Design review of a nanobody against a Schleiferiaceae TPM domain-containing protein

The target is a TPM domain-containing protein from Schleiferiaceae.

Target sequence: MLSDFLTSEEIERIEKAIEEAECVTSGEIRIHITSKHDYDDILLAAVDKFAELGMDNTQEHNGVLIFICPARKEFAIIGDEGINRLVGQDFWDATRDVMLAEFKKGLFANGIIKGVKQAGESLAKFFPGKKSSVNELPNHISYD

Starting nanobody, numbered sequentially rather than by an antibody scheme: EVQLVESGGGLVQAGGSLRLSCVASGITYIPLASAWYRQPPGNERDWVATIYGNRIRSADSVKGRFTVSRDNAKNTLYLQMNSLEPEDTATYYCWDYTTRIWGQGTLVTVSS

In silico complex, binder last:
């Protein structure tokens, strides 16, 4: 199981960061870490996993998947169509940059945490948090 | 219920062009992603192209010749096929990533 990629303490920190990000945005953020590396295109692998996890079942279509493959040292950020119709291709650039900077140092949990925080801030401009917001997707990290 | 219906297939000479359509009915939202696949006679179904938002990915065998697009107002996915070759002969299917359903397919035959 890829749980050895992150310690229990690191997992708790990441899940806390997701909770905090979801306070500033109604967007629903999930992390998926895959041990599978036989895919050709990480974007398509991420899109397929997004759908498999049912992440398109939010009311505002505002789910976000951060899809990480440690073995290939790559990741993708996938938003649902509620986000895509409002933003351009460069919307995730800041999030990708902060994650990549930490990953290059070998600081994977920090990279994920900074990525989640940056994604929350970016999303807040279009999907601000509301006190009536309901968490529609699990916050725990998904693995395969 | 969501249904996908492909059309636009037919017989075309090598070097020619066709435009396939896939109309989705029963959809109340813009799909996350949509794809074209094809099944050559006697072979397995092969991926052709996917559109996710405004990003496109295509199989190497069709790059530069096939273009996928989507008209969200019409809930229609298109495949523009140019410079057709006999190897492009197949039944072409659309695929919806959200509902994970296939259309019925439309046959394209490319004569030499």
């Amino acid at each position: 199981m890829l749980s050895d990629f992150l310690t229990s303490e690191e997992i708790e920190r990441i899940e806390k960061a997701i909770e905090e990000a979801e306070c500033v945005t109604s967007g629903e953020i999930r992390i998926h870490i895959t041990s599978k590396h036989d895919y050709d295109d990480i974007l398509l692998a991420a899109v397929d996993k997004f759908a498999e996890l049912g992440m398109d079942n939010t009311q505002e279509h505002n789910g976000v998947l951060i899809f990480i493959c440690p073995a290939r040292k790559e990741f993708a950020i996938i938003g649902d169509e509620g986000i895509n119709r409002l933003v351009g291709q460069d919307f995730w650039d800041a999030t990708r940059d902060v994650m990549l900077a930490e990953f290059k140092k070998g600081l994977f949990a920090n990279g994920i945490i900074k990525g989640v925080k940056q994604a929350g801030e970016s999303l807040a401009k279009f999907f601000p948090g509301k006190k009536s917001s309901v968490n529609e997707l699990p916050n725990h990290i998904s693995y395969d | 219920e969501v249904q996908l219906v492909e059309s636009g297939g037919g017989l075309v000479q090598a070097g020619g062009s066709l435009r396939l359509s896939c109309v989705a009915s029963g959809i109340t939202y813009i799909p996350l992603a949509s794809a074209w696949y094809r099944q050559p006679p006697g072979n397995e179904r092969d991926w052709v192209a996917t559109i996710y938002g405004n990003r496109i990915r295509s199989a190497d065998s069709v790059k530069g010749r096939f273009t996928v697009s989507r008209d969200n107002a019409k809930n229609t996915l298109y495949l523009q096929m140019n410079s057709l070759e006999p190897e492009d002969t197949a039944t072409y299917y659309c695929w919806d990533y959200t509902t994970r359903i296939w259309g019925q397919g439309t046959l394209v035959t490319v004569s030499s």

All structures and binding effects described here are predicted by computation, and none is measured.

The first mutant changes the binder's Arg55 to Ala in CDR2 and is predicted to be tolerated, with no clear gain. Arginine rests against target Leu43 but lies near the like charge of target Arg96, while alanine only grazes target Gln89. Lost packing and relieved repulsion may cancel. The starting design remains the template, the best design so far, on which each mutant is built.

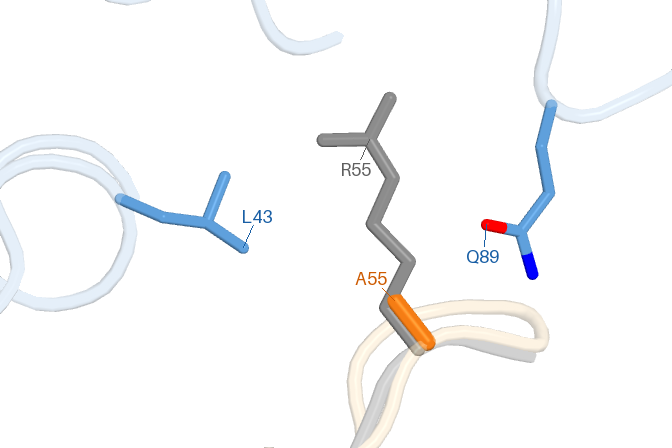
Binder Arg55 to Ala, with the old side chain in gray, the new one in orange, and target Leu43 and Gln89 in blue. In every panel, a dashed line is a polar contact in that particular model; the discussion ignores those that don't recur across predictions.

Thr98 to Asn, in CDR3, is computed to be neutral. Threonine hardly reaches target Asp56, whereas asparagine forms a hydrogen bond to it. That bond may merely replace bonds to water, and the edit is not kept.

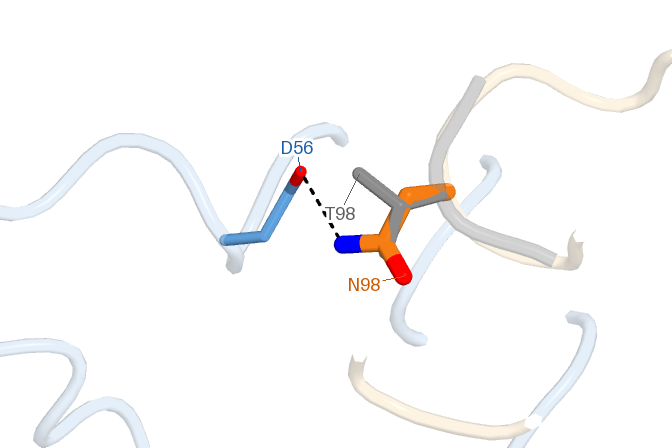
Thr98 to Asn beside target Asp56.

Gly53 to Ala, in CDR2, leaves predicted binding about the same. Glycine skims target Glu81 and Asn84, and the added methyl group settles against Asn84. So small a contact with a polar residue probably offers little, and the template keeps glycine.

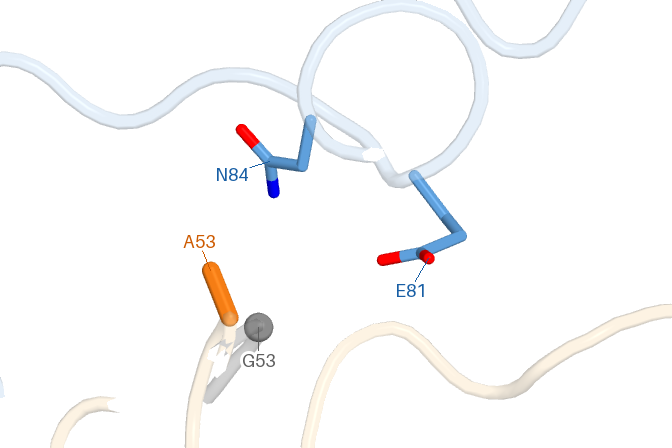
Gly53 to Ala with target Glu81 and Asn84.

Pro31 to Gly with Arg100 to Leu gives a far poorer predicted binder, with no reliable placement on the target. In the template, Pro31 in CDR1 only brushes target Glu81, while Arg100 in CDR3 forms a salt bridge with target Asp48. Leucine cannot pair with that charge, and glycine may loosen CDR1, so either edit could be responsible.

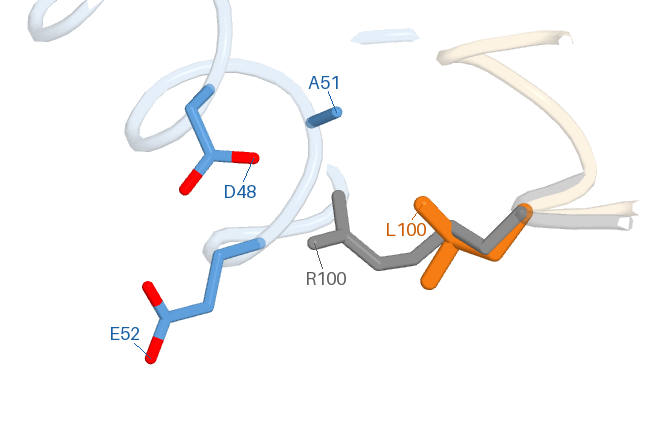
Arg100 to Leu, overlaid on the template's pose, with target Asp48, Ala51 and Glu52.

Thr50 to Tyr together with Tyr52 to Thr, both in CDR2, is computed to be highly unfavorable. Thr50 ordinarily sits against target Leu44, and Tyr52 covers target Leu43, Val47 and Ile78 while hydrogen bonding to the backbone of Gly79. The mutant has no well-defined binding mode. Moving the ring plausibly uncovers this hydrophobic patch and crowds Leu44.

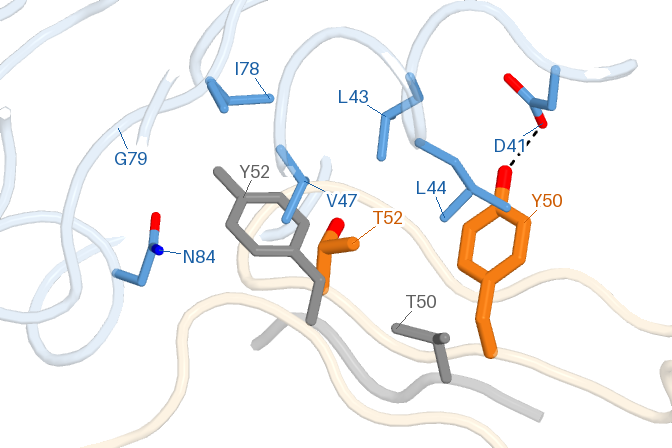
Thr50 to Tyr and Tyr52 to Thr among target residues including Leu43, Leu44, Val47 and Ile78.

Thr50 to Ser alone is predicted to be severely damaging, and the binder's position becomes uncertain. Serine keeps the hydroxyl but lacks threonine's methyl group and branching. This suggests that the contact with target Leu44, or the local shape of the binder, depends on a close fit.

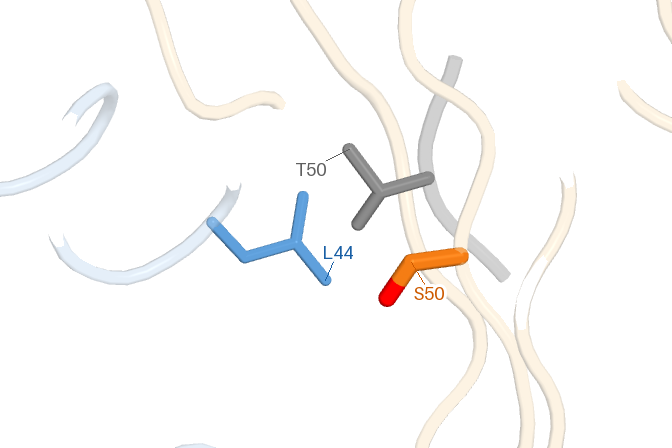
Thr50 to Ser next to target Leu44.

Combining Tyr29 to Trp with Arg57 to Glu makes a much poorer predicted binder, for which no dependable complex emerges. Tyr29 in CDR1 has only marginal contact with target His61. Arg57 in CDR2 lies along target Asp41, Leu43 and Leu44 and forms a salt bridge with the aspartate. Charge reversal beside Asp41 is the likelier cause, though the edits are not separated.

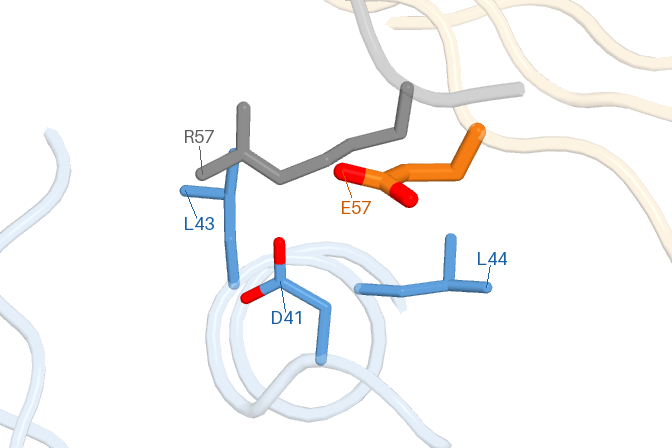
Arg57 to Glu with target Asp41, Leu43 and Leu44.

Ile30 to Asp with Tyr52 to Pro is computed to be strongly unfavorable and leaves the docking unresolved. Ile30 in CDR1 leans on target Glu81, which could repel an aspartate. Proline removes the ring that covers target Leu43, Val47 and Ile78 and may also distort CDR2. Both edits could contribute, and the template is still the starting design.

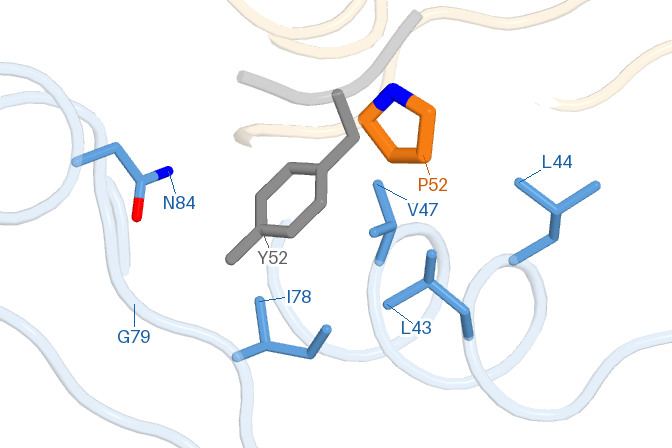
Tyr52 to Pro, overlaid on the template's pose, near target Leu43, Val47, Ile78 and Gly79.

Asn54 to Gly with Arg55 to Ile, in CDR2, yields a better predicted binder. Position 54 gives up a faint contact with target Gln89, and Ile55 now packs against that residue instead of target Leu43. The charge near target Arg96 is gone, but alanine also removed it without benefit, so isoleucine's packing or glycine's freedom in the turn may be what helps. Both edits enter the template.

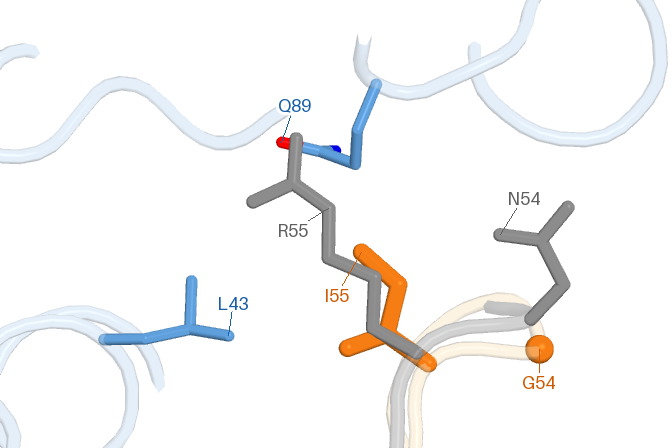
Asn54 to Gly and Arg55 to Ile with target Leu43 and Gln89.

Ser34 to Thr, in CDR1, is computed to be favorable and is carried forward. Neither residue makes lasting contact with the target, so the contacts do not explain the gain. A branched side chain might steady the strand beneath the loop.

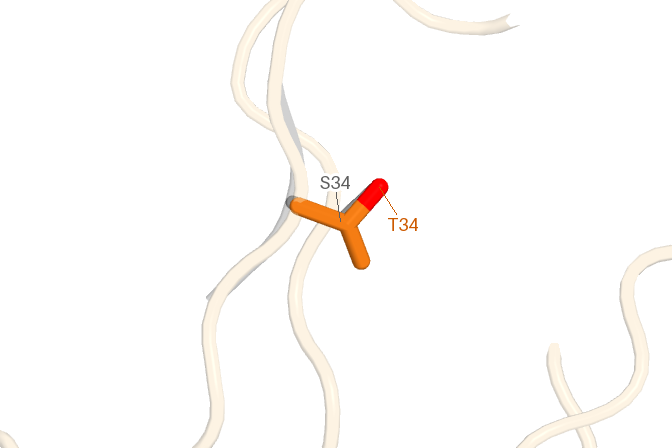
Ser34 to Thr, with no target residue near enough to draw.

Ser58 to Tyr, in CDR2, is predicted to be tolerated but brings no advantage. Neither side chain engages the target consistently, so the ring presumably has nothing to cover. Serine stays.

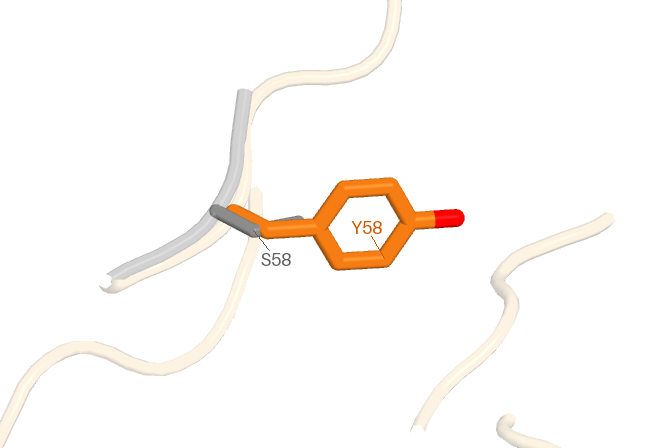
Ser58 to Tyr, with no target residue within drawing range.

Pro31 to Val with Arg57 to Trp is predicted to be very damaging, with no credible bound arrangement. Proline's contact with target Glu81 is slight, but tryptophan cannot replace arginine's salt bridge to target Asp41 and may be too bulky there. Losing proline could also reshape CDR1, so the cause remains ambiguous.

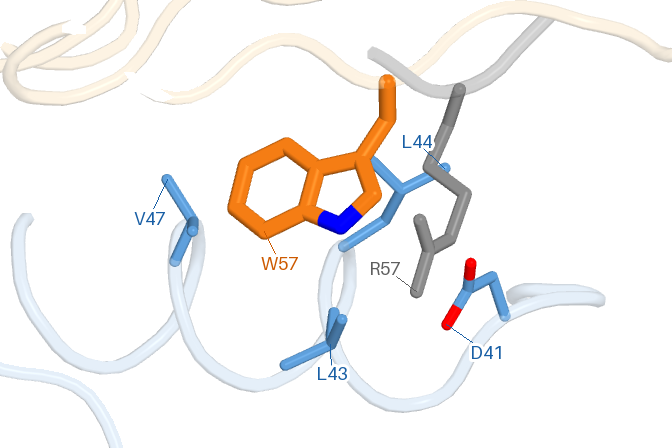
Arg57 to Trp beside target Asp41, Leu43, Leu44 and Val47.

The mutant carrying Ala33 to Val and Thr50 to Ile is a far poorer predicted binder and cannot be placed with any certainty. Ala33 in CDR1 just reaches target Val47, and Thr50 meets target Leu44. Both edits add hydrophobic bulk where there may be little room, and isoleucine also removes a hydroxyl.

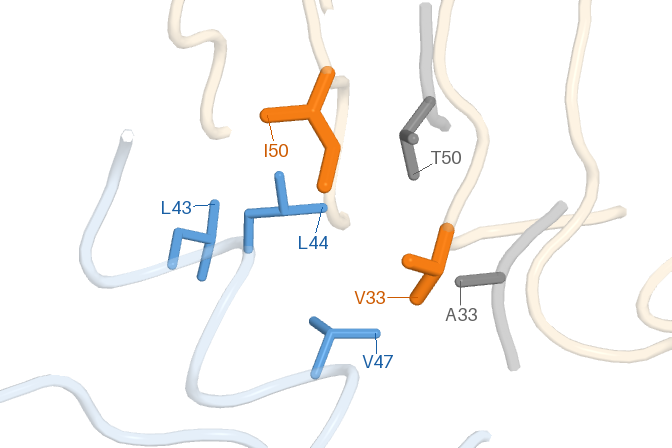
Ala33 to Val and Thr50 to Ile facing target Leu43, Leu44 and Val47.

Tyr52 to Gln, on its own, is computed to be very unfavorable. In the current template, tyrosine lies across target Leu43, Val47 and Ile78 and hydrogen bonds to Asn84 and the Gly79 backbone. With glutamine, no convincing pose remains. Glutamine can still form hydrogen bonds, so the ring's hydrophobic surface and reach are probably what is missed.

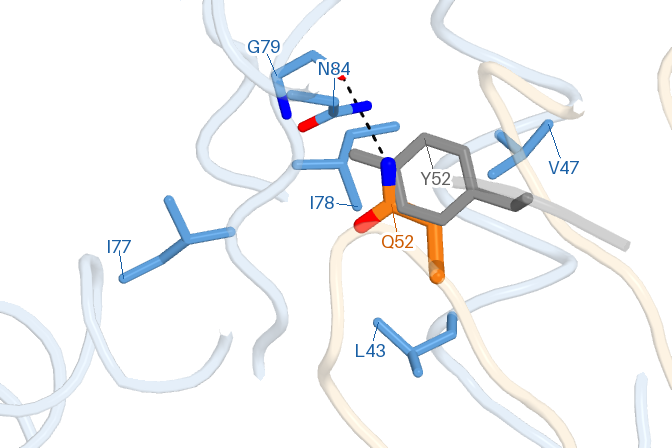
Tyr52 to Gln among target residues including Leu43, Val47, Ile78, Gly79 and Asn84.

Leu32 to Phe in CDR1, paired with Arg100 to Lys, is predicted to be advantageous, and both edits join the template. Phenylalanine keeps leucine's contacts with target Val47, Phe50 and Asp80 and extends to Asp56. Lysine preserves the salt bridge to target Asp48 but not arginine's hydrogen bond to its backbone. Elsewhere, target Asn84 gains a hydrogen bond with the binder's Gly53 backbone and packing from Ile55. Binder Ile30 leaves target Glu81, and Tyr52 loses its hydrogen bonds to target Gly79 and Asn84. Fuller coverage by the new ring is a plausible reason for the gain, but neither edit is tested alone.

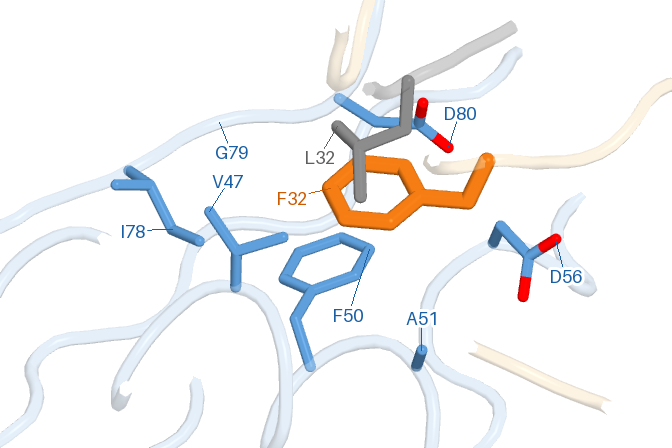
Leu32 to Phe among target residues including Val47, Phe50, Asp56 and Asp80.

Ala33 to Gln produces a much poorer predicted binder. Glutamine presses on target Val47, which alanine only grazes, but the binder shifts and its Phe32 loses contact with target Phe50. As with the mutant containing valine here, extra bulk may keep the binder from seating properly. Alanine is retained.

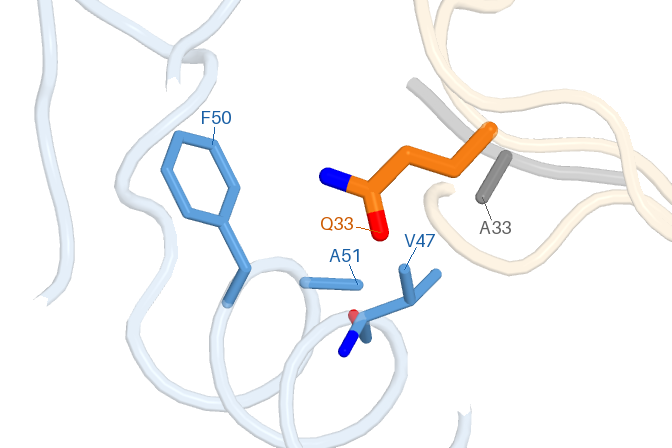
Ala33 to Gln with target Val47, Phe50 and Ala51.

Gly54 to Arg with Tyr97 to Phe is computed to be unfavorable and is not adopted. Position 54 trades a glancing contact with target Glu81 for equally light ones with Asn84, Val87 and Gly88. In CDR3, the ring at 97 stays on target Val47 but moves from Asp48 to Ala51. The binder shifts, returning Ile30 to target Glu81 and letting Tyr52 bond to the target's Gly79 backbone and rest on Asn84. However, Gly53 and Ile55 lose their hold on target Asn84, and Lys100 loses its salt bridge to target Asp48. These losses may outweigh the gains, though they cannot be assigned to either edit.

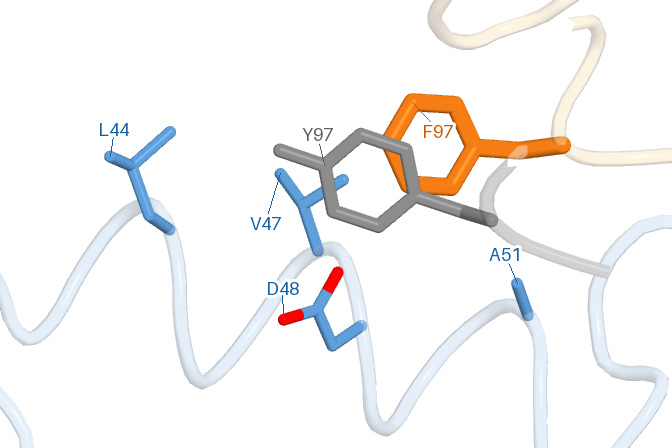
Tyr97 to Phe near target Leu44, Val47, Asp48 and Ala51.

The best design overall carries Leu32 to Phe, Ser34 to Thr, Asn54 to Gly, Arg55 to Ile and Arg100 to Lys. It is a far better predicted binder than the starting nanobody, and its interface is modelled with confidence.

Final sequence: EVQLVESGGGLVQAGGSLRLSCVASGITYIPFATAWYRQPPGNERDWVATIYGGIIRSADSVKGRFTVSRDNAKNTLYLQMNSLEPEDTATYYCWDYTTKIWGQGTLVTVSS

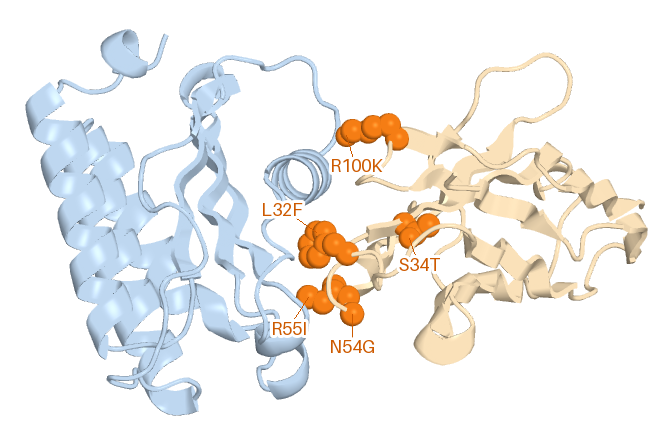
The final complex, with the target in pale blue, the binder in pale orange and side chains that differ from the start as orange spheres.

The predictions favor a binder that covers the hydrophobic surface formed by target Leu43, Leu44, Val47 and Phe50 on a helix and Ile78 on a nearby strand. The binder does this with aromatic rings at Phe32, Tyr52, Tyr97 and framework Trp47, plus the compact Thr50. Single edits give the clearest support for tyrosine at 52 and threonine at 50. Around this patch, the predictions favor positive charges facing the target's acids, with arginine at 57 for Asp41 and lysine or arginine at 100 for Asp48, although that evidence comes from paired edits. They also favor threonine at binder position 34 and the Gly54 and Ile55 pair, in a turn that ends up against target Asn84.

The changes to avoid in the binder, on these predictions, are enlarging Ala33, making Thr50 smaller or larger, removing the ring at 52 and giving up either salt bridge. Replacing Pro31 or combining Arg54 with Phe97 also warrants caution, and an added contact at the polar rim, as at 53 or 98, need not improve predicted binding.